Mutations of a nanobody modelled against a Microviridae nonstructural protein

The target was a nonstructural protein from unclassified Microviridae, or possibly one domain of it.

Target sequence: MKTWNVRDQTDTTLATTLARTYKEIEATYKHVRTAATIEDAEFYIDMVFRKKAFANDIEMEQIRRRINNGEEE

Starting nanobody (binder), numbered sequentially along the chain: QVQLQESGGGLVQPGGSLRLSCAASGRTSGIRLASWFRQAPGKEREFVAVARWSSGETFYADSVQGRFTVSRDDAKNTVYLQMNSLKPEDTAVYYCAILQEIGRGIKIAYWGQGTQVTVSS

Predicted starting complex, target first:
């Protein structure tokens, strides 16, 4: 992912981006499962891992915000 | 060079099990992926299963998820496909394939000759 920073995003943007990323992960899995060559499978597997890492970054920031909100309240 | 030797195919009744093996020999360092593909008569070759060599993470075609398990034995440079609850639609020639990185991003794919699996009563 390019210069997108999780800390700078609204809660709504984090949620919508995460949902979209999960849909992209599912679509990318379908490309792995329909690959006709091992090279294509590798390409899409690498893409799945990059998208999972991005989703994890978003999830960690959402958790951080929930902890901070619970401490204040 | 890597040579692949497949074994374990055969004739089995529906609901039966088979275990395919694919032994890699030769210059086997740098393997990134090990996989199984299959080709039924009159159809294009299709993905069955793959394992990432470094992490052991696996991926399966929807049609075999929950029934087939791909695994590897690093010490023997061997890839396995455990096939359970076999169905007539699993009938195909099964191919082992390995993706090797040999340096500076150069990757080479090796394919076995295939082993026939027939599921029929």
């Amino acid at each position: 992912m390019k210069t997108w920073n999780v800390r700078d995003q609204t809660d709504t943007t984090l949620a919508t981006t995460l949902a979209r990323t999960y849909k992209e992960i599912e679509a990318t899995y379908k490309h792995v499962r329909t690959a006709a060559t091992i090279e294509d499978a590798e390409f899409y597997i690498d893409m799945v891992f990059r998208k999972k890492a991005f989703a994890n970054d978003i999830e960690m920031e959402q958790i951080r915000r929930r902890i901070n909100n619970g401490e204040e309240e | 060079q890597v040579q692949l030797q497949e074994s374990g195919g055969g004739l089995v009744q529906p609901g039966g099990s088979l275990r395919l093996s694919c032994a890699a020999s030769g210059r086997t360092s740098g393997i990134r992926l090990a996989s199984w593909f299959r080709q039924a008569p009159g159809k294009e070759r299709e993905f069955v299963a793959v394992a990432r060599w470094s992490s052991g993470e696996t991926f399966y075609a929807d049609s075999v998820q929950g029934r087939f398990t791909v695994s590897r034995d690093d010490a023997k440079n061997t890839v396995y496909l455990q096939m359970n609850s076999l169905k007539p639609e699993d009938t195909a020639v099964y191919y082992c394939a390995i993706l090797q990185e040999i340096g500076r991003g150069i990757k080479i794919a090796y394919w076995g000759q295939g082993t026939q699996v027939t599921v029929s009563s």

All structures and binding outcomes below came from computational prediction, and none was measured.

The first design combined R32->H and S35->T in CDR1 of the binder, and predicted affinity was essentially unchanged from the start. Neither nanobody could be placed reliably on the target, so the mutations could not be judged by their contacts. The starting sequence remained the best design so far.

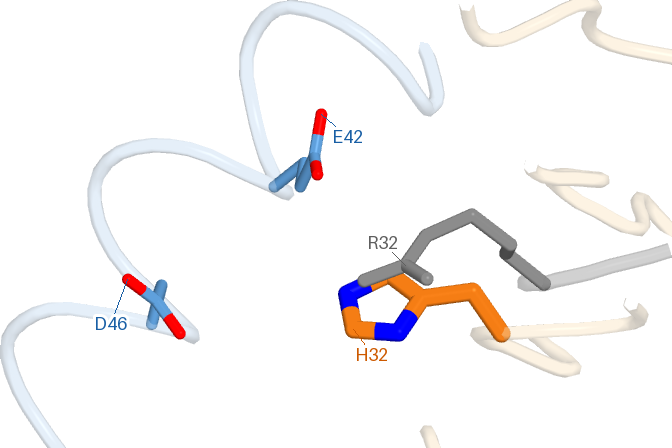
Binder R32->H near target E42 and D46, with the old side chain in gray, the new one in orange and target residues in blue. Dashes in these pictures mark polar contacts in a single prediction; a bond that most other predictions lack is treated as absent in the text.

V50->L, in CDR2, was predicted to be tolerated but brought no gain. Leucine added a little hydrophobic bulk, yet the binding orientation stayed unresolved, and the mutation was not kept.

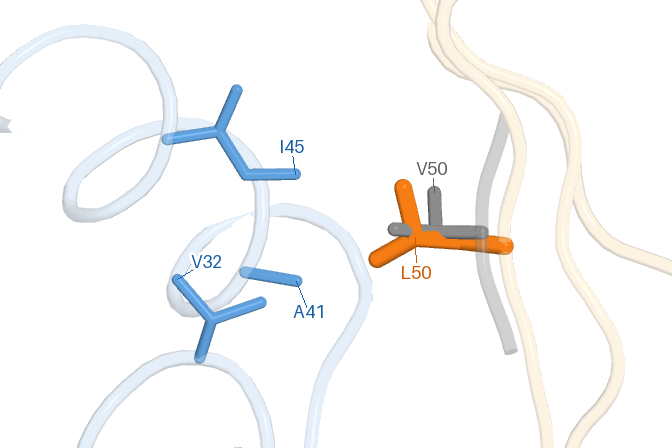
Binder V50->L with target V32, A41 and I45.

With S35->R, the nanobody was predicted to bind worse. A long, charged side chain may be harder to accommodate here than serine or threonine, although no dependable model of the complex was available to support this.

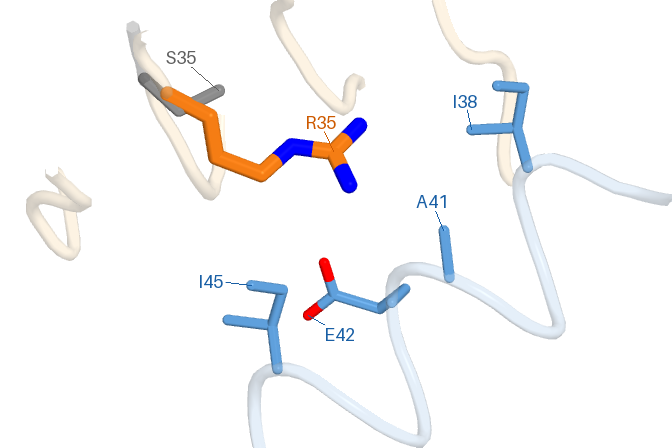
Binder S35->R with target I38, A41, E42 and I45, the old binder superposed on the new pose.

The next design paired R32->N in CDR1 with A97->D at the base of CDR3, and predicted affinity fell. Together they removed a positive charge and added a negative one. The placement was still uncertain, and the loss could not be assigned to either mutation.

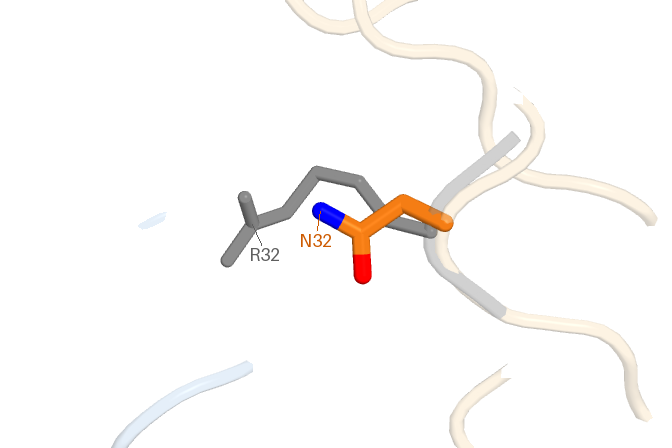
Binder R32->N, with the old binder superposed on the new pose and no target residue near enough to draw.

L33->E together with S35->R was predicted to destabilize the complex. Both put charge into CDR1, and no reliable contacts emerged. Because S35->R had been unfavorable alone, the result said little about the glutamate.

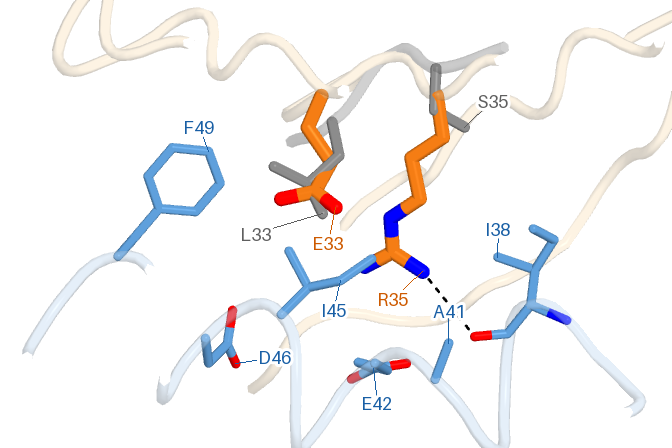
Binder L33->E and S35->R with target I38, A41, E42, I45, D46 and F49, the old binder superposed on the new pose.

The predicted effect of A109->S in CDR3 was neutral. Adding a hydroxyl group did not settle the nanobody onto the target, and alanine was retained.

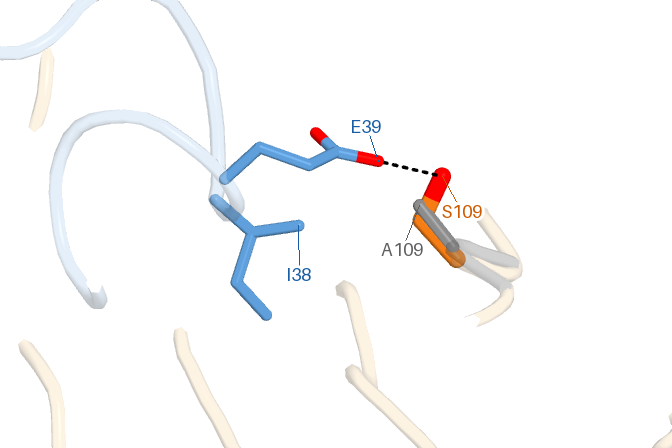
Binder A109->S with target I38 and E39.

F59->N, in CDR2, left predicted affinity about where it had been. An aromatic ring gave way to a small amide, but with no defined interface on either side of the comparison, this revealed little about the position.

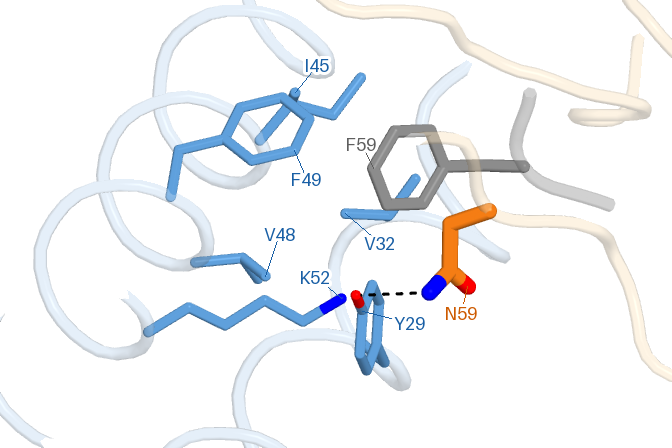
Binder F59->N with target Y29, V32, I45, V48, F49 and K52.

The CDR1 pair R32->K and L33->F was predicted to bind about as well as the start. The mutations preserved positive charge and hydrophobicity, respectively, and the orientation remained ambiguous.

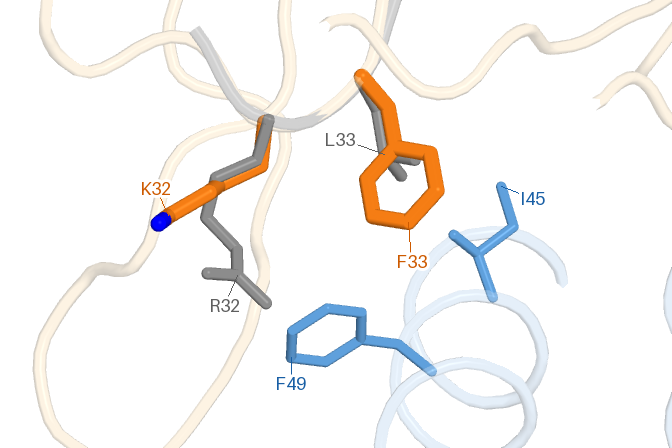
Binder R32->K and L33->F with target I45 and F49, the old binder superposed on the new pose.

Combining L33->A in CDR1 with I108->E in CDR3 made no appreciable difference to predicted binding. This design could be placed on the target, but binder A33 only grazed target I38 and E42, and binder E108 had no consistent partner. The starting sequence was still the best design so far.

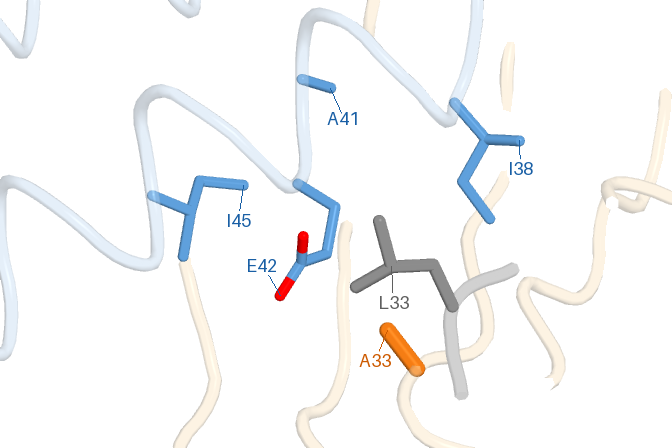
Binder L33->A with target I38, A41, E42 and I45.

When E57->W was introduced in CDR2, predicted affinity rose sharply. Where the glutamate version had lacked a defined placement, the tryptophan lay against target I45 and F49. These residues sit one helical turn apart and offer a hydrophobic surface, which a broad indole ring can cover without the cost of burying a charge. That anchor probably helped to fix the orientation. This became the best design so far, and W57 was carried forward.

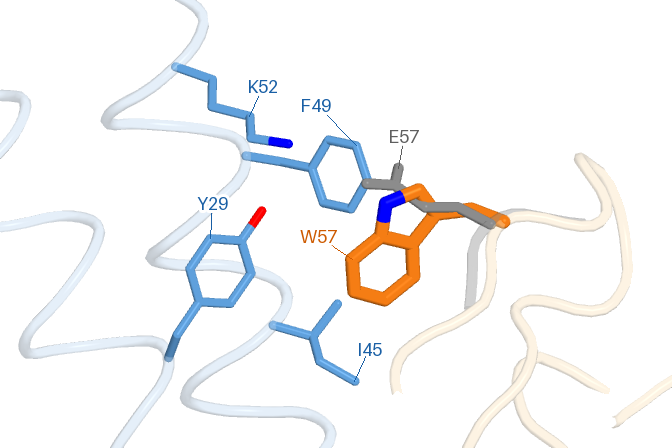
Binder E57->W with target Y29, I45, F49 and K52.

On this background, F59->S was predicted to be damaging. The phenylalanine had rested on target Y29, V32 and R33, whereas serine only brushed the last two. Binder D62 also lost its packing with target R33, and binder W111 with target T37. Binder R52 gained contact with target I45, and binder K107 formed a salt bridge to target D46, but these apparently did not compensate. With the nanobody now docked, position 59 seemed to need more nonpolar surface than serine provides.

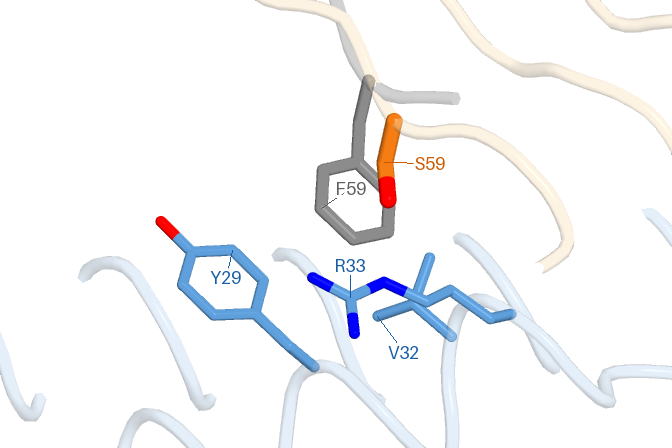
Binder F59->S with target Y29, V32 and R33.

R52->V, also in CDR2, was predicted to destabilize the complex severely. The arginine had lain against target F49, and with valine the nanobody no longer had a trustworthy placement. A short, branched side chain probably could not reach the ring, and it also lacked the positive charge that can interact favorably with an aromatic face.

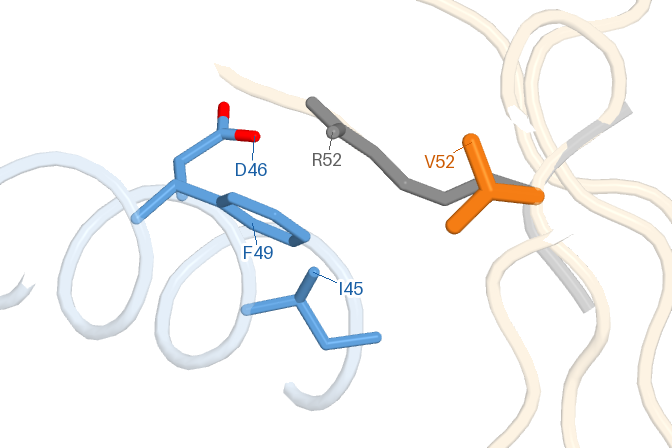
Binder R52->V with target I45, D46 and F49, the variant superposed on the earlier design's pose.

The design carrying W57->K and F59->E was predicted to bind much worse. Binder K57 made no lasting contact in place of the tryptophan's packing with target I45 and F49, and binder E59 kept target Y29 but lost V32 and R33. Charged side chains seemed poorly suited to these largely hydrophobic spots, though the share of each mutation was unknown.

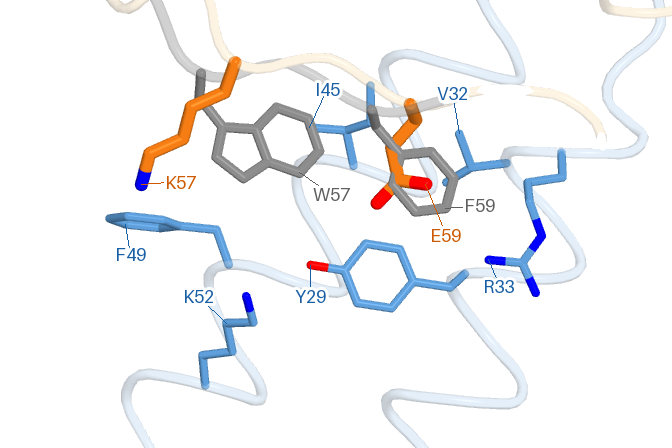
Binder W57->K and F59->E with target Y29, V32, R33, I45, F49 and K52.

For A97->L with I98->L, at the base of CDR3, the predicted effect was strongly negative. Binder A97 had sat against target I38, with binder I98 at the fringe of the same residue, and the double mutant lost its defined placement. The larger side chain at 97 may have crowded the interface, or the altered branching at 98 may have disturbed the loop.

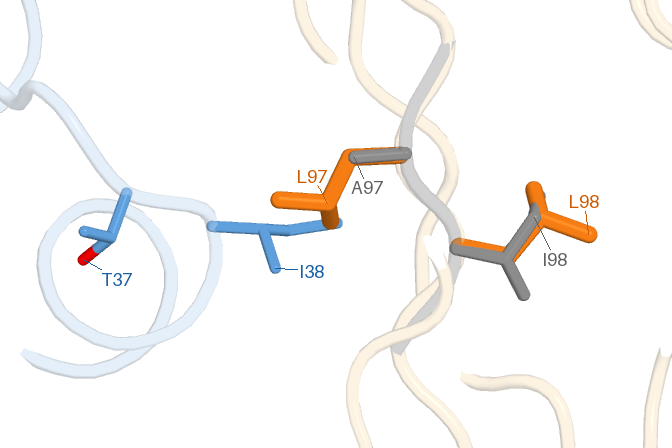
Binder A97->L and I98->L with target T37 and I38, the variant superposed on the earlier design's pose.

Predicted affinity fell steeply with L33->S and R52->F. Binder L33 had covered target I38, E42 and I45, none of which serine held. Binder F52 kept target F49 and added I45, but the nanobody shifted, losing the salt bridge from binder R32 to target E42 and the packing of binder S35 with target I38. New contacts, including binder W57 with target K52, evidently did not make up the difference. Either mutation could have been responsible.

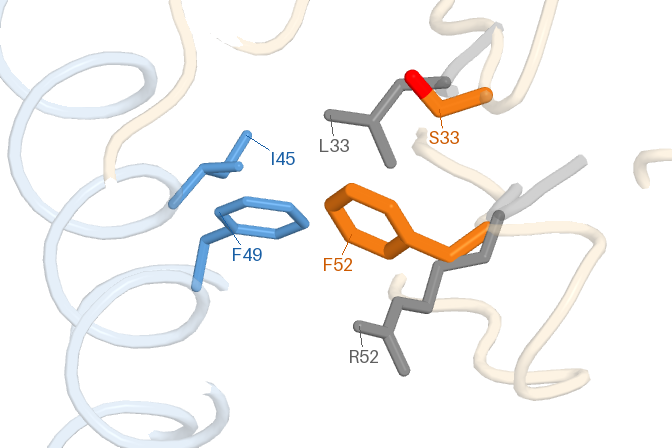
Binder L33->S and R52->F with target I45 and F49, the old binder superposed on the new pose.

R52->K was predicted to be tolerated. Lysine lay against target F49 as arginine had. Set beside the valine result, this suggested that the position needed length, positive charge or both, rather than the guanidinium group itself. With no gain, the E57->W single mutant remained the best design so far.

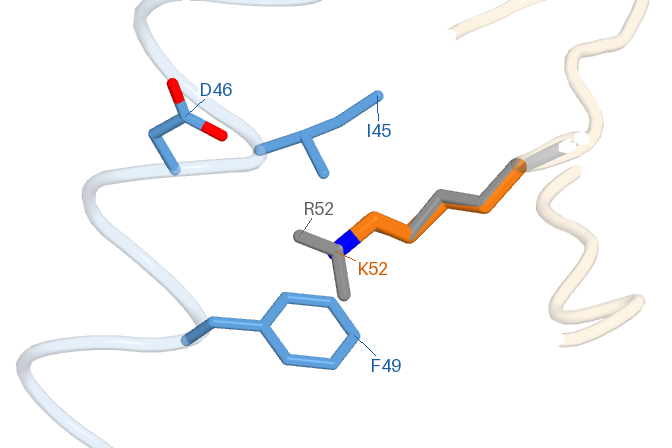
Binder R52->K with target I45, D46 and F49.

F59->V in CDR2 together with I106->V in CDR3 was predicted to be advantageous. Binder V59 retained target Y29 and V32 while giving up R33. Binder I106 had made no consistent contact, but V106 nestled against target I45, D46 and F49 and formed a backbone hydrogen bond to D46. The nanobody shifted, so that binder L33 moved from target I38 and E42 to F49, and framework residues F37 and E44 met target A41 and T37, respectively. The salt bridge from binder R32 to target E42 was lost. Smaller side chains that were still hydrophobic may have allowed a better fit, but neither mutation was tried alone. Both were carried forward in the new best design so far.

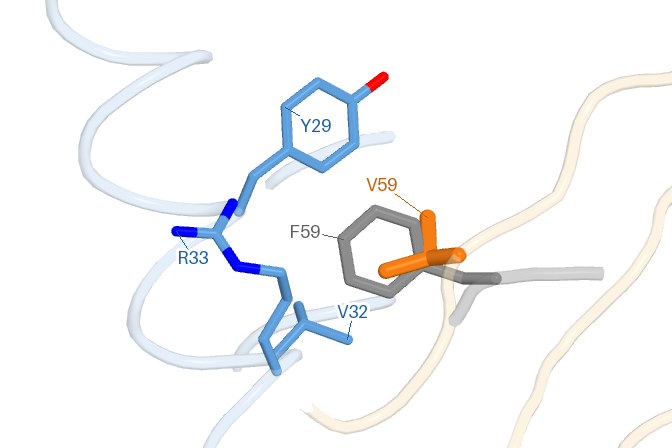
Binder F59->V with target Y29, V32 and R33.

K107->L, in CDR3, was predicted to weaken binding. Lysine and leucine each made only glancing contact with target E42, so local packing did not explain the result, although removing a positive charge near a glutamate may have contributed. The nanobody slid toward its earlier arrangement. Binder R32 and L33 regained their former partners, while the newer contacts of binder L33, F37 and E44 disappeared. Lysine was retained.

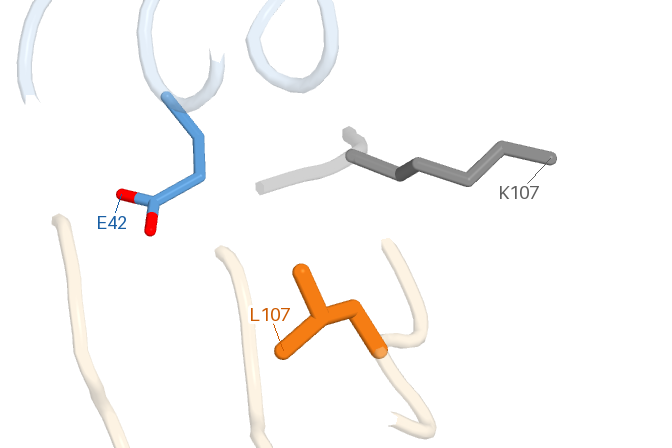
Binder K107->L with target E42, the old binder superposed on the new pose.

With E101->M, also in CDR3, predicted affinity dropped markedly. The glutamate had lain against target F49, whereas methionine, despite being more hydrophobic, found no stable partner. The nanobody shifted with the same exchange of contacts seen for K107->L. The glutamate may have helped to hold CDR3 in shape, although the contacts did not establish this.

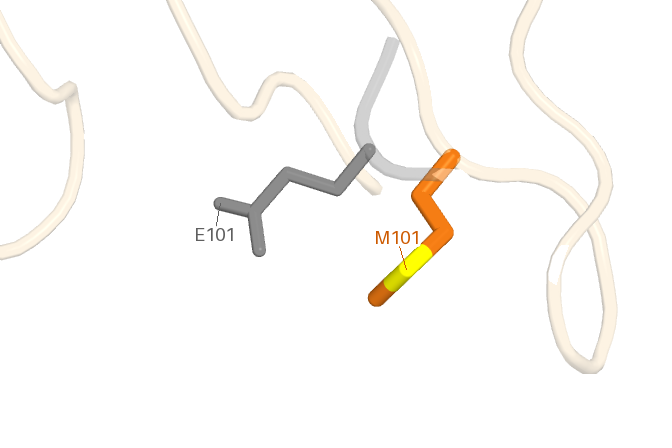
Binder E101->M, with the old binder superposed on the new pose and no target residue near enough to draw.

The best design overall carried E57->W, F59->V and I106->V. It was predicted to bind far better than the start, with a confidently modelled interface.

Final sequence: QVQLQESGGGLVQPGGSLRLSCAASGRTSGIRLASWFRQAPGKEREFVAVARWSSGWTVYADSVQGRFTVSRDDAKNTVYLQMNSLKPEDTAVYYCAILQEIGRGVKIAYWGQGTQVTVSS

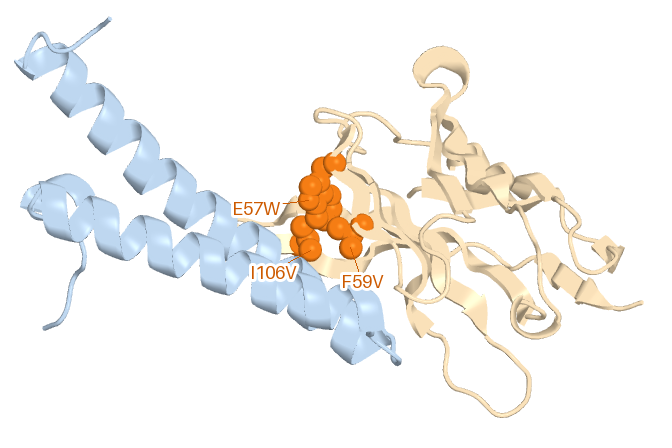
The final complex, with the target in pale blue, the binder in pale orange and side chains that differ from the start as orange spheres.

The predictions favored a binder that covered the hydrophobic helical surface formed by target Y29, V32, I38, A41, I45 and F49. Tryptophan at binder position 57 gave the clearest single gain, and in the final model it contacted target Y29 and F49 and hydrogen-bonded to Y29. Target F49 was also surrounded by binder L33, R52, E101 and V106, while binder V50, L99 and V106 met target I45. The preferred side chains were a long, basic one at 52, a hydrophobic one at 59 and glutamate at 101, with valines at 59 and 106 favored as a pair.

The framework carried another part of the modelled interface, although the residues involved were not varied. Binder F37, R45 and W111 enclosed target I38, and binder F47 spanned the surface from target V32 to I45. Salt bridges joined binder D62 to target R33 and binder R104 to target D57.

The predictions argued against arginine at binder position 35, valine at 52, serine at 59, methionine at 101 and leucine at 107. They also disfavored charges at 57 and 59 together, and the paired mutations that enlarged A97, gave it a charge, or put serine at 33 with phenylalanine at 52. Added hydrophobicity was favored where it met the target's nonpolar surface, as at 57, but not as a general replacement for the binder's charged residues.